Editing a minibinder against a glyoxalase family protein

Our target is a glyoxalase family protein from Labilithrix luteola: MSGSYNTAFGAGFIMPRMSNVKPIPPGFHSLTPAITVEGAAEAIEFYRRAFGAEELRRFAGGGKIFHAEIRIGDSIVMLTDAMPEWGFKSPKQVGGISSSLMFYCPDADAVFKRAVEAGATVASPLDNVFSGQRYGAVICPWGHRWAIATQREDLSDAEVQKRMDDWMASIPKKD

Our starting binder is: SSSSSSSLSADEFLDLMKALLKVLKKMAKKDPNGGSSGASFSPLMDKMKSGMKSFKKNPGDPEALKELKDVFKEALYAFR

This is the structural model for those sequences.
């Protein structure tokens, strides 16, 4: 039996049933965030309360979560417990973070409120911004930054640029 | 405040190795092509089994321990 599909050798070979393995697994997109947290079991519960996260799978042992996947909206986020001996360090272990995750949702006000109630701290207060979004950002208790937004207006790039220019012109000058 | 780096004893590390190997075995039974990324875990599991066998034969060998730690790291990255 050949291990290849539809070989050039013609009929008579038993071809294994082609697996329906998709290059991008169902439910994933080409880019999938992977974050490290100290205490991933507790972090998953926070993301459930704050963002409505659904735990899809968890692989754990020895008091560690080696790998977990949660769904937030239409996207999957991967999580791993901190294991700094092997380079899996949380934001707190490295002393900061240089990335942010954007959660587009139907009701940014409700999500932002729930995130703060669940224990996140405010990084950017919720506000109406140039892009026609209702936008805010929080830092979760594990040190990851989450932007939370609802698109409210469908603005052209020119319209956004004009609003940004008008806003910049309205900033009081300090003398 | 930074979290301190934890130093695992050899026994604690072997327990983590066994735990991770159990996870990979379960994943291999459910998905012979690998985990969520579609990657195969069979070569890593073979390296882990071989490394643990070698370490148990000579538990004081620092090279055996180093190789086993490297395979553990490789296995952790293979989930991604």
């Amino acid at each position: 039996m050949s291990g290849s599909y539809n070989t050039a050798f013609g009929a008579g070979f038993i071809m294994p049933r082609m697996s329906n393995v998709k290059p991008i697994p169902p439910g994933f997109h080409s880019l999938t965030p992977a974050i490290t947290v100290e205490g991933a079991a507790e972090a998953i519960e926070f993301y459930r309360r704050a963002f409505g996260a659904e735990e899809l799978r968890r692989f754990a042992g020895g008091g560690k979560i080696f790998h977990a996947e949660i769904r937030i909206g239409d996207s999957i986020v991967m999580l791993t417990d901190a294991m700094p001996e092997w380079g899996f360090k949380s934001p707190k272990q490295v002393g900061g973070i240089s990335s942010s995750l954007m959660f587009y949702c139907p009701d940014a006000d409700a999500v932002f409120k729930r995130a703060v109630e669940a224990g996140a701290t405010v990084a950017s207060p919720l506000d109406n911004v140039f892009s026609g979004q209702r936008y805010g950002a929080v830092i979760c208790p594990w040190g990851h930054r989450w932007a939370i937004a609802t698109q409210r207006e469908d603005l052209s790039d020119a319209e956004v640029q004009k609003r940004m220019d008008d806003w910049m012109a309205s900033i009081p000058k300090k003398d | 405040s930074s979290s301190s780096s934890s130093s695992l004893s050899a026994d604690e590390f072997l327990d983590l190795m066994k735990a991770l190997l159990k996870v990979l075995k379960k994943m291999a039974k459910k998905d012979p092509n690998g985990g969520s990324s579609g990657a195969s875990f069979s070569p890593l599991m073979d390296k882990m089994k071989s490394g643990m066998k070698s370490f148990k034969k000579n538990p004081g060998d620092p090279e055996a321990l180093k190789e086993l730690k490297d395979v553990f790291k490789e296995a952790l990255y293979a989930f991604r």

Every structure and every effect on binding here is computed rather than measured.

Step 1. We begin with p.Lys69Leu/p.Tyr77Trp in binder helix 3. Lys69 lies against target Trp86 and hydrogen-bonds to it through the backbone, while Tyr77 meets target Phe88. The predicted outcome for target engagement is a loss, so the starting binder remains our working design. No reliable bound structure emerges to explain why.

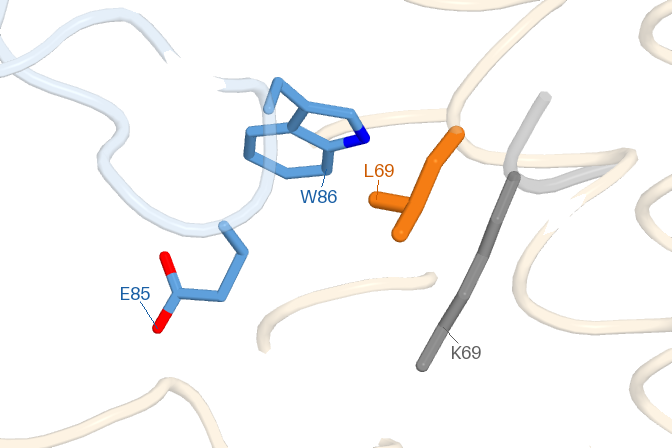
Here is p.Lys69Leu near target Glu85 and Trp86, with the old side chain gray, the new one orange and target residues blue. Only one of the repeated predictions is pictured each time, with dashes for its possible hydrogen bonds; the text goes by what most predictions agree on, which may be fewer bonds.

Step 2. In p.Val23Ile/p.Lys73Asn, the helix 1 valine touches target Phe59 and Phe66, and the helix 3 lysine touches target Trp86. Predicted binding deteriorates versus the working design. The binder's placement becomes uncertain; perhaps asparagine is too short and polar to cover the tryptophan ring.

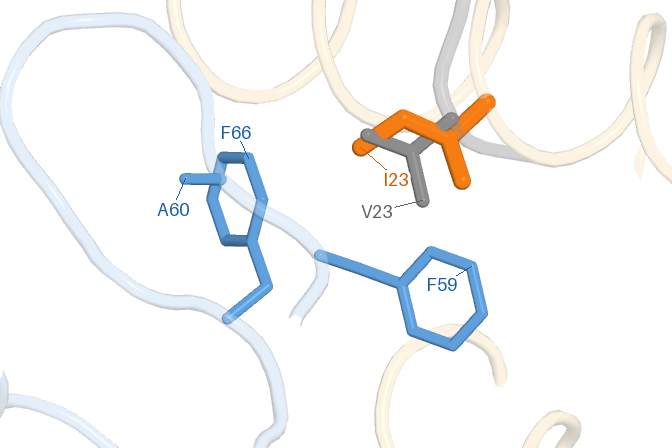
We see p.Val23Ile with target Phe59, Ala60 and Phe66.

Step 3. With p.Val23Ile/p.Ser36Asn, the same valine changes alongside a loop serine that has no stable target contact. As a result, modelled affinity is neither gained nor lost, and neither edit is kept. Ile23 adds target Ala60 to both phenylalanines, and Asn36 reaches target Pro25. Isoleucine seems tolerated, casting suspicion on p.Lys73Asn in step 2.

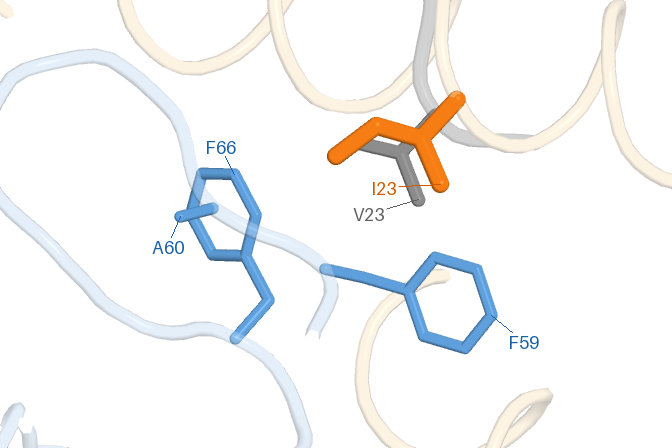
Target Phe59, Ala60 and Phe66 appear beside p.Val23Ile.

Step 4. Next comes p.Ala19Arg/p.Phe79Gln. Ala19, in helix 1, rests on target Gly61 and Phe66; Phe79, in helix 3, meets target Phe59, Phe66 and His67. The computed outcome for engagement is a loss. There is no dependable complex to inspect, but glutamine may suit this aromatic patch poorly, or arginine may crowd it.

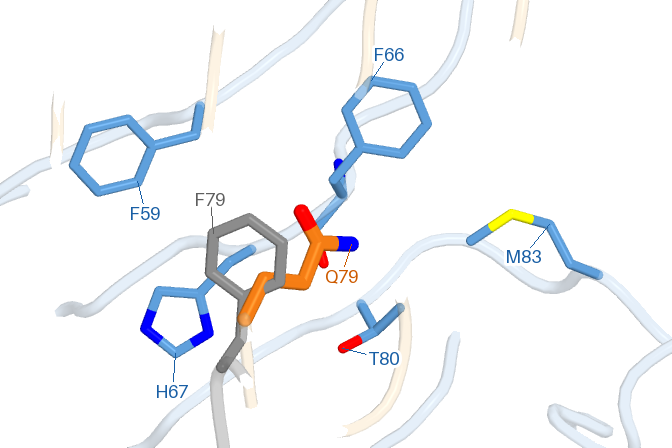
Laid onto the earlier design's pose, p.Phe79Gln appears with target Phe59, Phe66 and His67.

Step 5. Consider p.Leu20Trp/p.Met27Tyr, where two helix 1 residues contact target Phe66 and Phe59, respectively. Binding is predicted to weaken against the working design. The binder cannot be placed with confidence, possibly because one or both rings are too bulky.

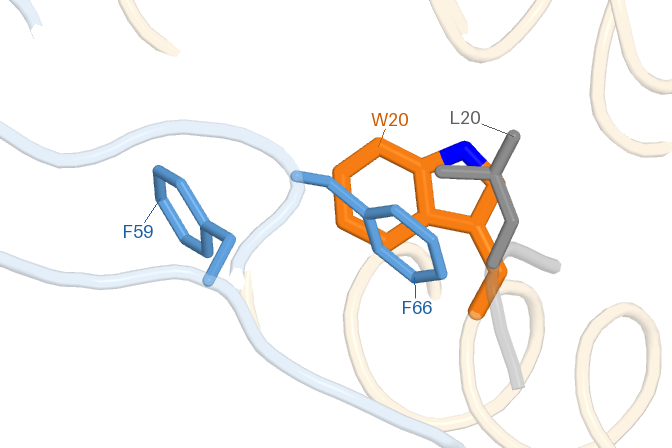
This is p.Leu20Trp beside target Phe59 and Phe66.

Step 6. In p.Leu20Glu/p.Leu76Phe, both leucines touch target Phe66, and Leu76, in helix 3, also reaches target Met83 and Phe88. With these edits, predicted affinity is lost. No convincing arrangement appears. Burying a charge could be costly, as could fitting a rigid ring into leucine's space.

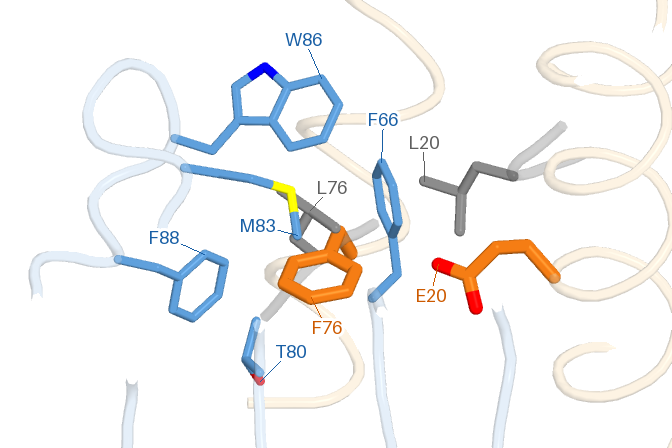
We see p.Leu20Glu/p.Leu76Phe with target Phe66, Met83 and Phe88.

Step 7. Now take p.Ser6Arg/p.Ser36Leu, both in binder loops. Ser6 grazes target Glu85, while Ser36 has no lasting partner. The expected outcome for engagement is essentially no change, and we keep both serines. Arg6 still only grazes that glutamate and Leu36 finds no steady contact, suggesting that these positions contribute little.

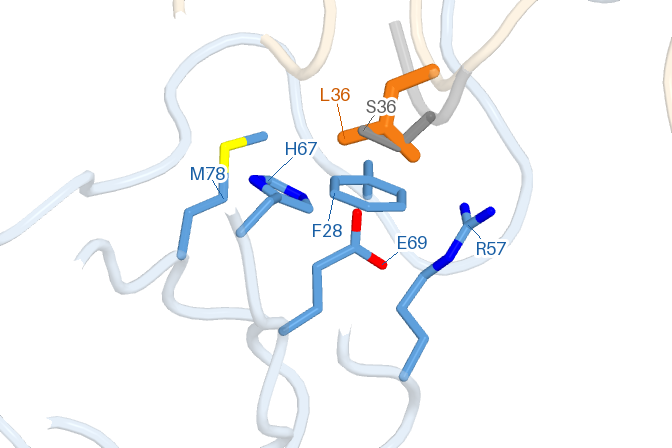
Here p.Ser36Leu is drawn with target Phe28, Arg57, His67, Glu69 and Met78.

Step 8. The pair p.Ser6Gly/p.Leu76Arg replaces that peripheral Ser6 and the leucine facing target Phe66, Met83 and Phe88. Modelled binding deteriorates versus the working design. The new contacts are uncertain, but a charge among hydrophobic side chains seems the likelier cause.

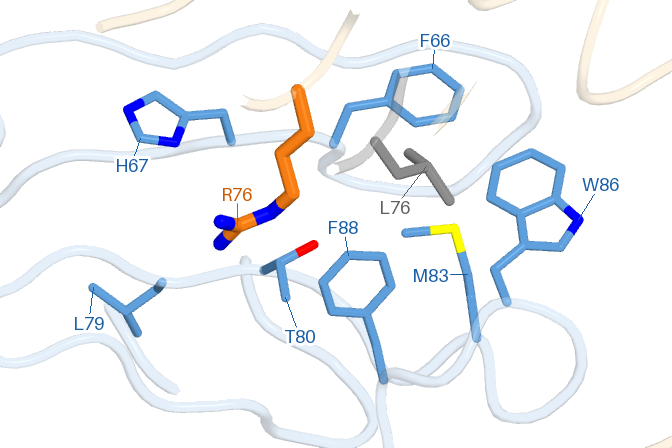
Target Phe66, Met83, Trp86 and Phe88 accompany p.Leu76Arg.

Step 9. In p.Ser5Val/p.Ser6Asn, both loop serines brush target Glu85, and Ser5 also brushes target Pro84. Computed affinity is neither gained nor lost, so the working design stays. Val5 holds no stable contact, and Asn6 only skims target Pro84, Glu85 and Gln93, probably too lightly to matter.

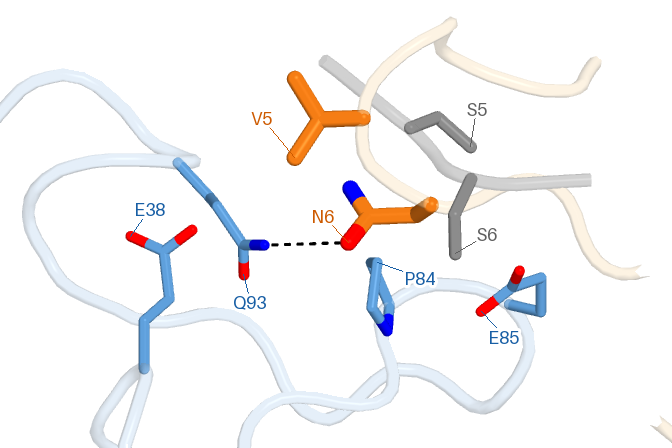
This view shows p.Ser5Val/p.Ser6Asn with target Pro84, Glu85 and Gln93.

Step 10. With p.Met27Ile/p.Lys69Leu, we revisit the methionine on target Phe59 and the lysine on target Trp86. The predicted outcome for engagement is little change, and neither edit carries forward. Both contacts persist, as does the backbone hydrogen bond, which needs no particular side chain. This points toward p.Tyr77Trp as the trouble in step 1.

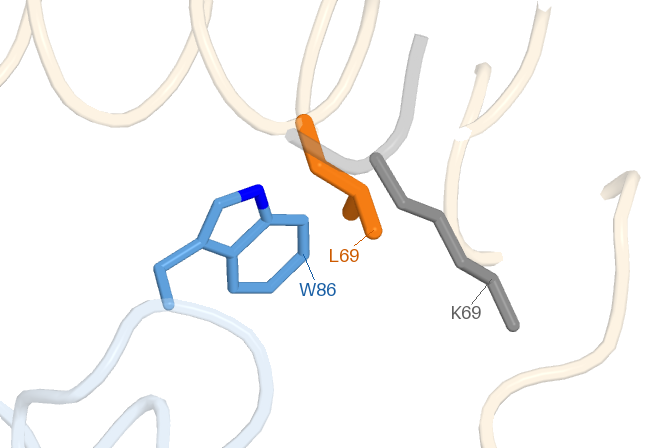
Here is p.Lys69Leu beside target Trp86.

Step 11. In p.Ala19His/p.Lys73Leu, the alanine lies against target Gly61 and Phe66, the lysine against target Trp86. Predicted binding holds steady, leaving the working design unchanged. His19 adds a hydrogen bond to the backbone of target Gly62, and Leu73 additionally reaches target Phe88. The contacts do not explain why no benefit follows.

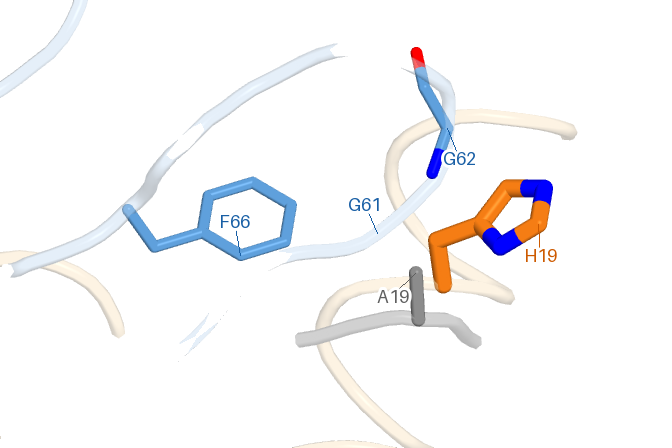
We see p.Ala19His with target Gly61, Gly62 and Phe66.

Step 12. The pair p.Met27Leu/p.Leu76Met changes the methionine on target Phe59 and the leucine among target Phe66, Met83 and Phe88. As a result, predicted affinity rises greatly, and this becomes the working design. Both positions keep their partners. Elsewhere, binder Phe13, Leu16 and Leu68 gain contacts with target Glu85, Met83 and Trp86, respectively, while binder Lys69 loses its backbone bond to that tryptophan. Flexible, unbranched Met76 may let the helices settle better, but we cannot separate its effect from that of Leu27.

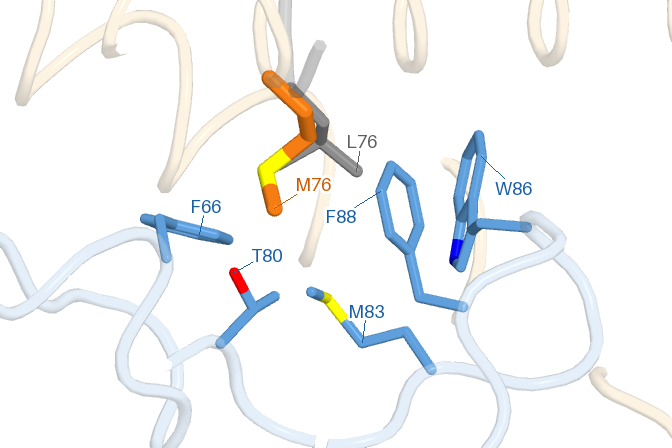
Target Phe66, Met83, Trp86 and Phe88 are shown with p.Leu76Met.

Step 13. Next is p.Tyr77Glu/p.Arg80Gln. Tyr77 leans on target Phe88, while the binder's terminal Arg80 touches target Met78 and hydrogen-bonds to target Thr80. The modelled outcome for engagement is a large loss. Glu77 has no steady partner, and Gln80 merely brushes target Ala34, Thr80 and Phe88. Losing the aromatic packing, the arginine's contacts or both probably loosens this end of the binder.

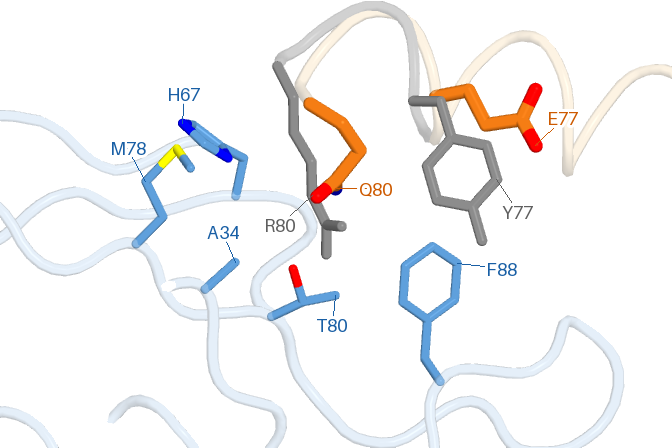
Here p.Tyr77Glu/p.Arg80Gln appears with target Ala34, Met78, Thr80 and Phe88.

Step 14. In p.Phe13Arg/p.Phe79Leu, the helix 1 phenylalanine contacts target Glu85 and Trp86, and the helix 3 one contacts target Phe59, Phe66 and His67. Predicted binding improves, and both edits join the working design. Arg13 forms a salt bridge with target Glu85 while still lying against the tryptophan, and Leu79 keeps all three partners. Binder Leu8 gains a backbone hydrogen bond to the same glutamate, though binder Arg80 loses its bond to target Thr80. Charge pairing plausibly helps, but neither edit is tested alone.

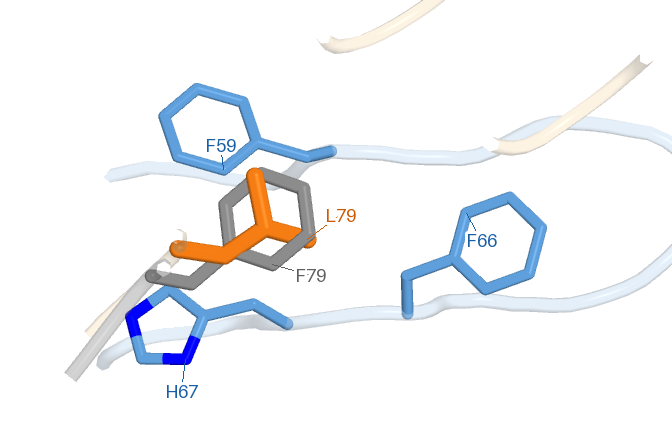
This is p.Phe79Leu with target Phe59, Phe66 and His67.

Step 15. Take the loop edits p.Ser6Glu/p.Leu8Met. Ser6 now has no stable contact, while Leu8 lies against target Glu85 and Trp86. Expected affinity is neither gained nor lost, and neither edit is kept. Glu6 only grazes target Glu85, and Met8 preserves leucine's packing and backbone bond, which probably explains the similarity.

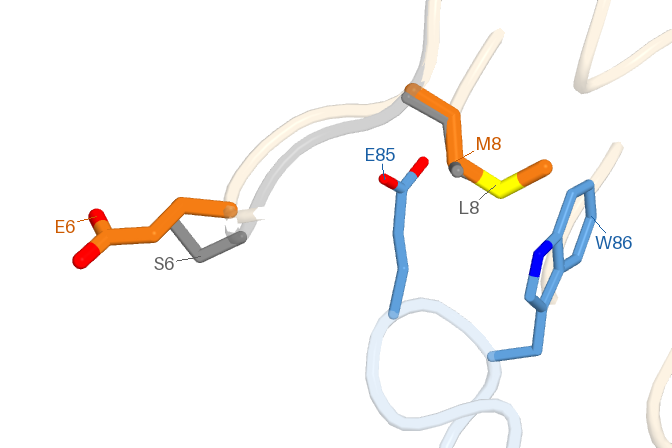
We see p.Ser6Glu/p.Leu8Met near target Glu85 and Trp86.

The best design overall carries p.Phe13Arg/p.Met27Leu/p.Leu76Met/p.Phe79Leu and is predicted to bind far better than the start: SSSSSSSLSADERLDLMKALLKVLKKLAKKDPNGGSSGASFSPLMDKMKSGMKSFKKNPGDPEALKELKDVFKEAMYALR

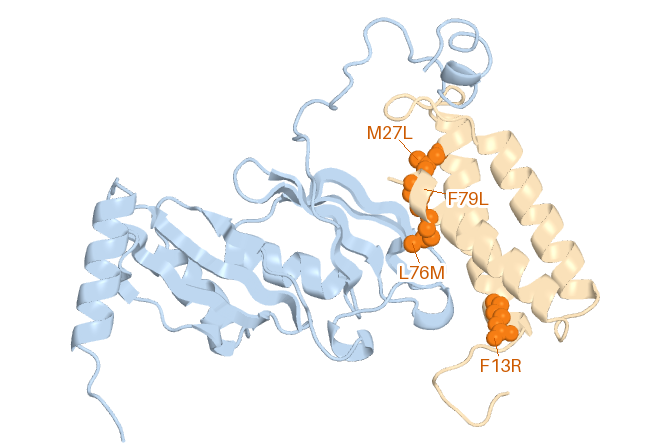
The whole final complex shows the target in pale blue and the binder in pale orange, with side chains that differ from the start as orange spheres.

So what does this target want? The predictions favor hydrophobic cover for target Phe59, Phe66, Met83, Trp86 and Phe88. Binder helix 1 supplies aliphatic side chains at 16, 19, 20, 23 and 27, while helix 3 supplies Phe72, Met76, Tyr77, Leu79 and the hydrocarbon stretches of Lys69 and Lys73. The largest predicted gain comes from Leu27 with Met76. At the edges, the predictions favor Arg13 beside target Glu85, tested together with Leu79, and keeping Tyr77 and Arg80.

With the caution that every edit comes paired, they disfavor charged or polar replacements at binder positions 20, 76, 77 and 79, and bulky rings at 20, 27 and 76. The loop edits at 5, 6, 8 and 36 offer no predicted gain.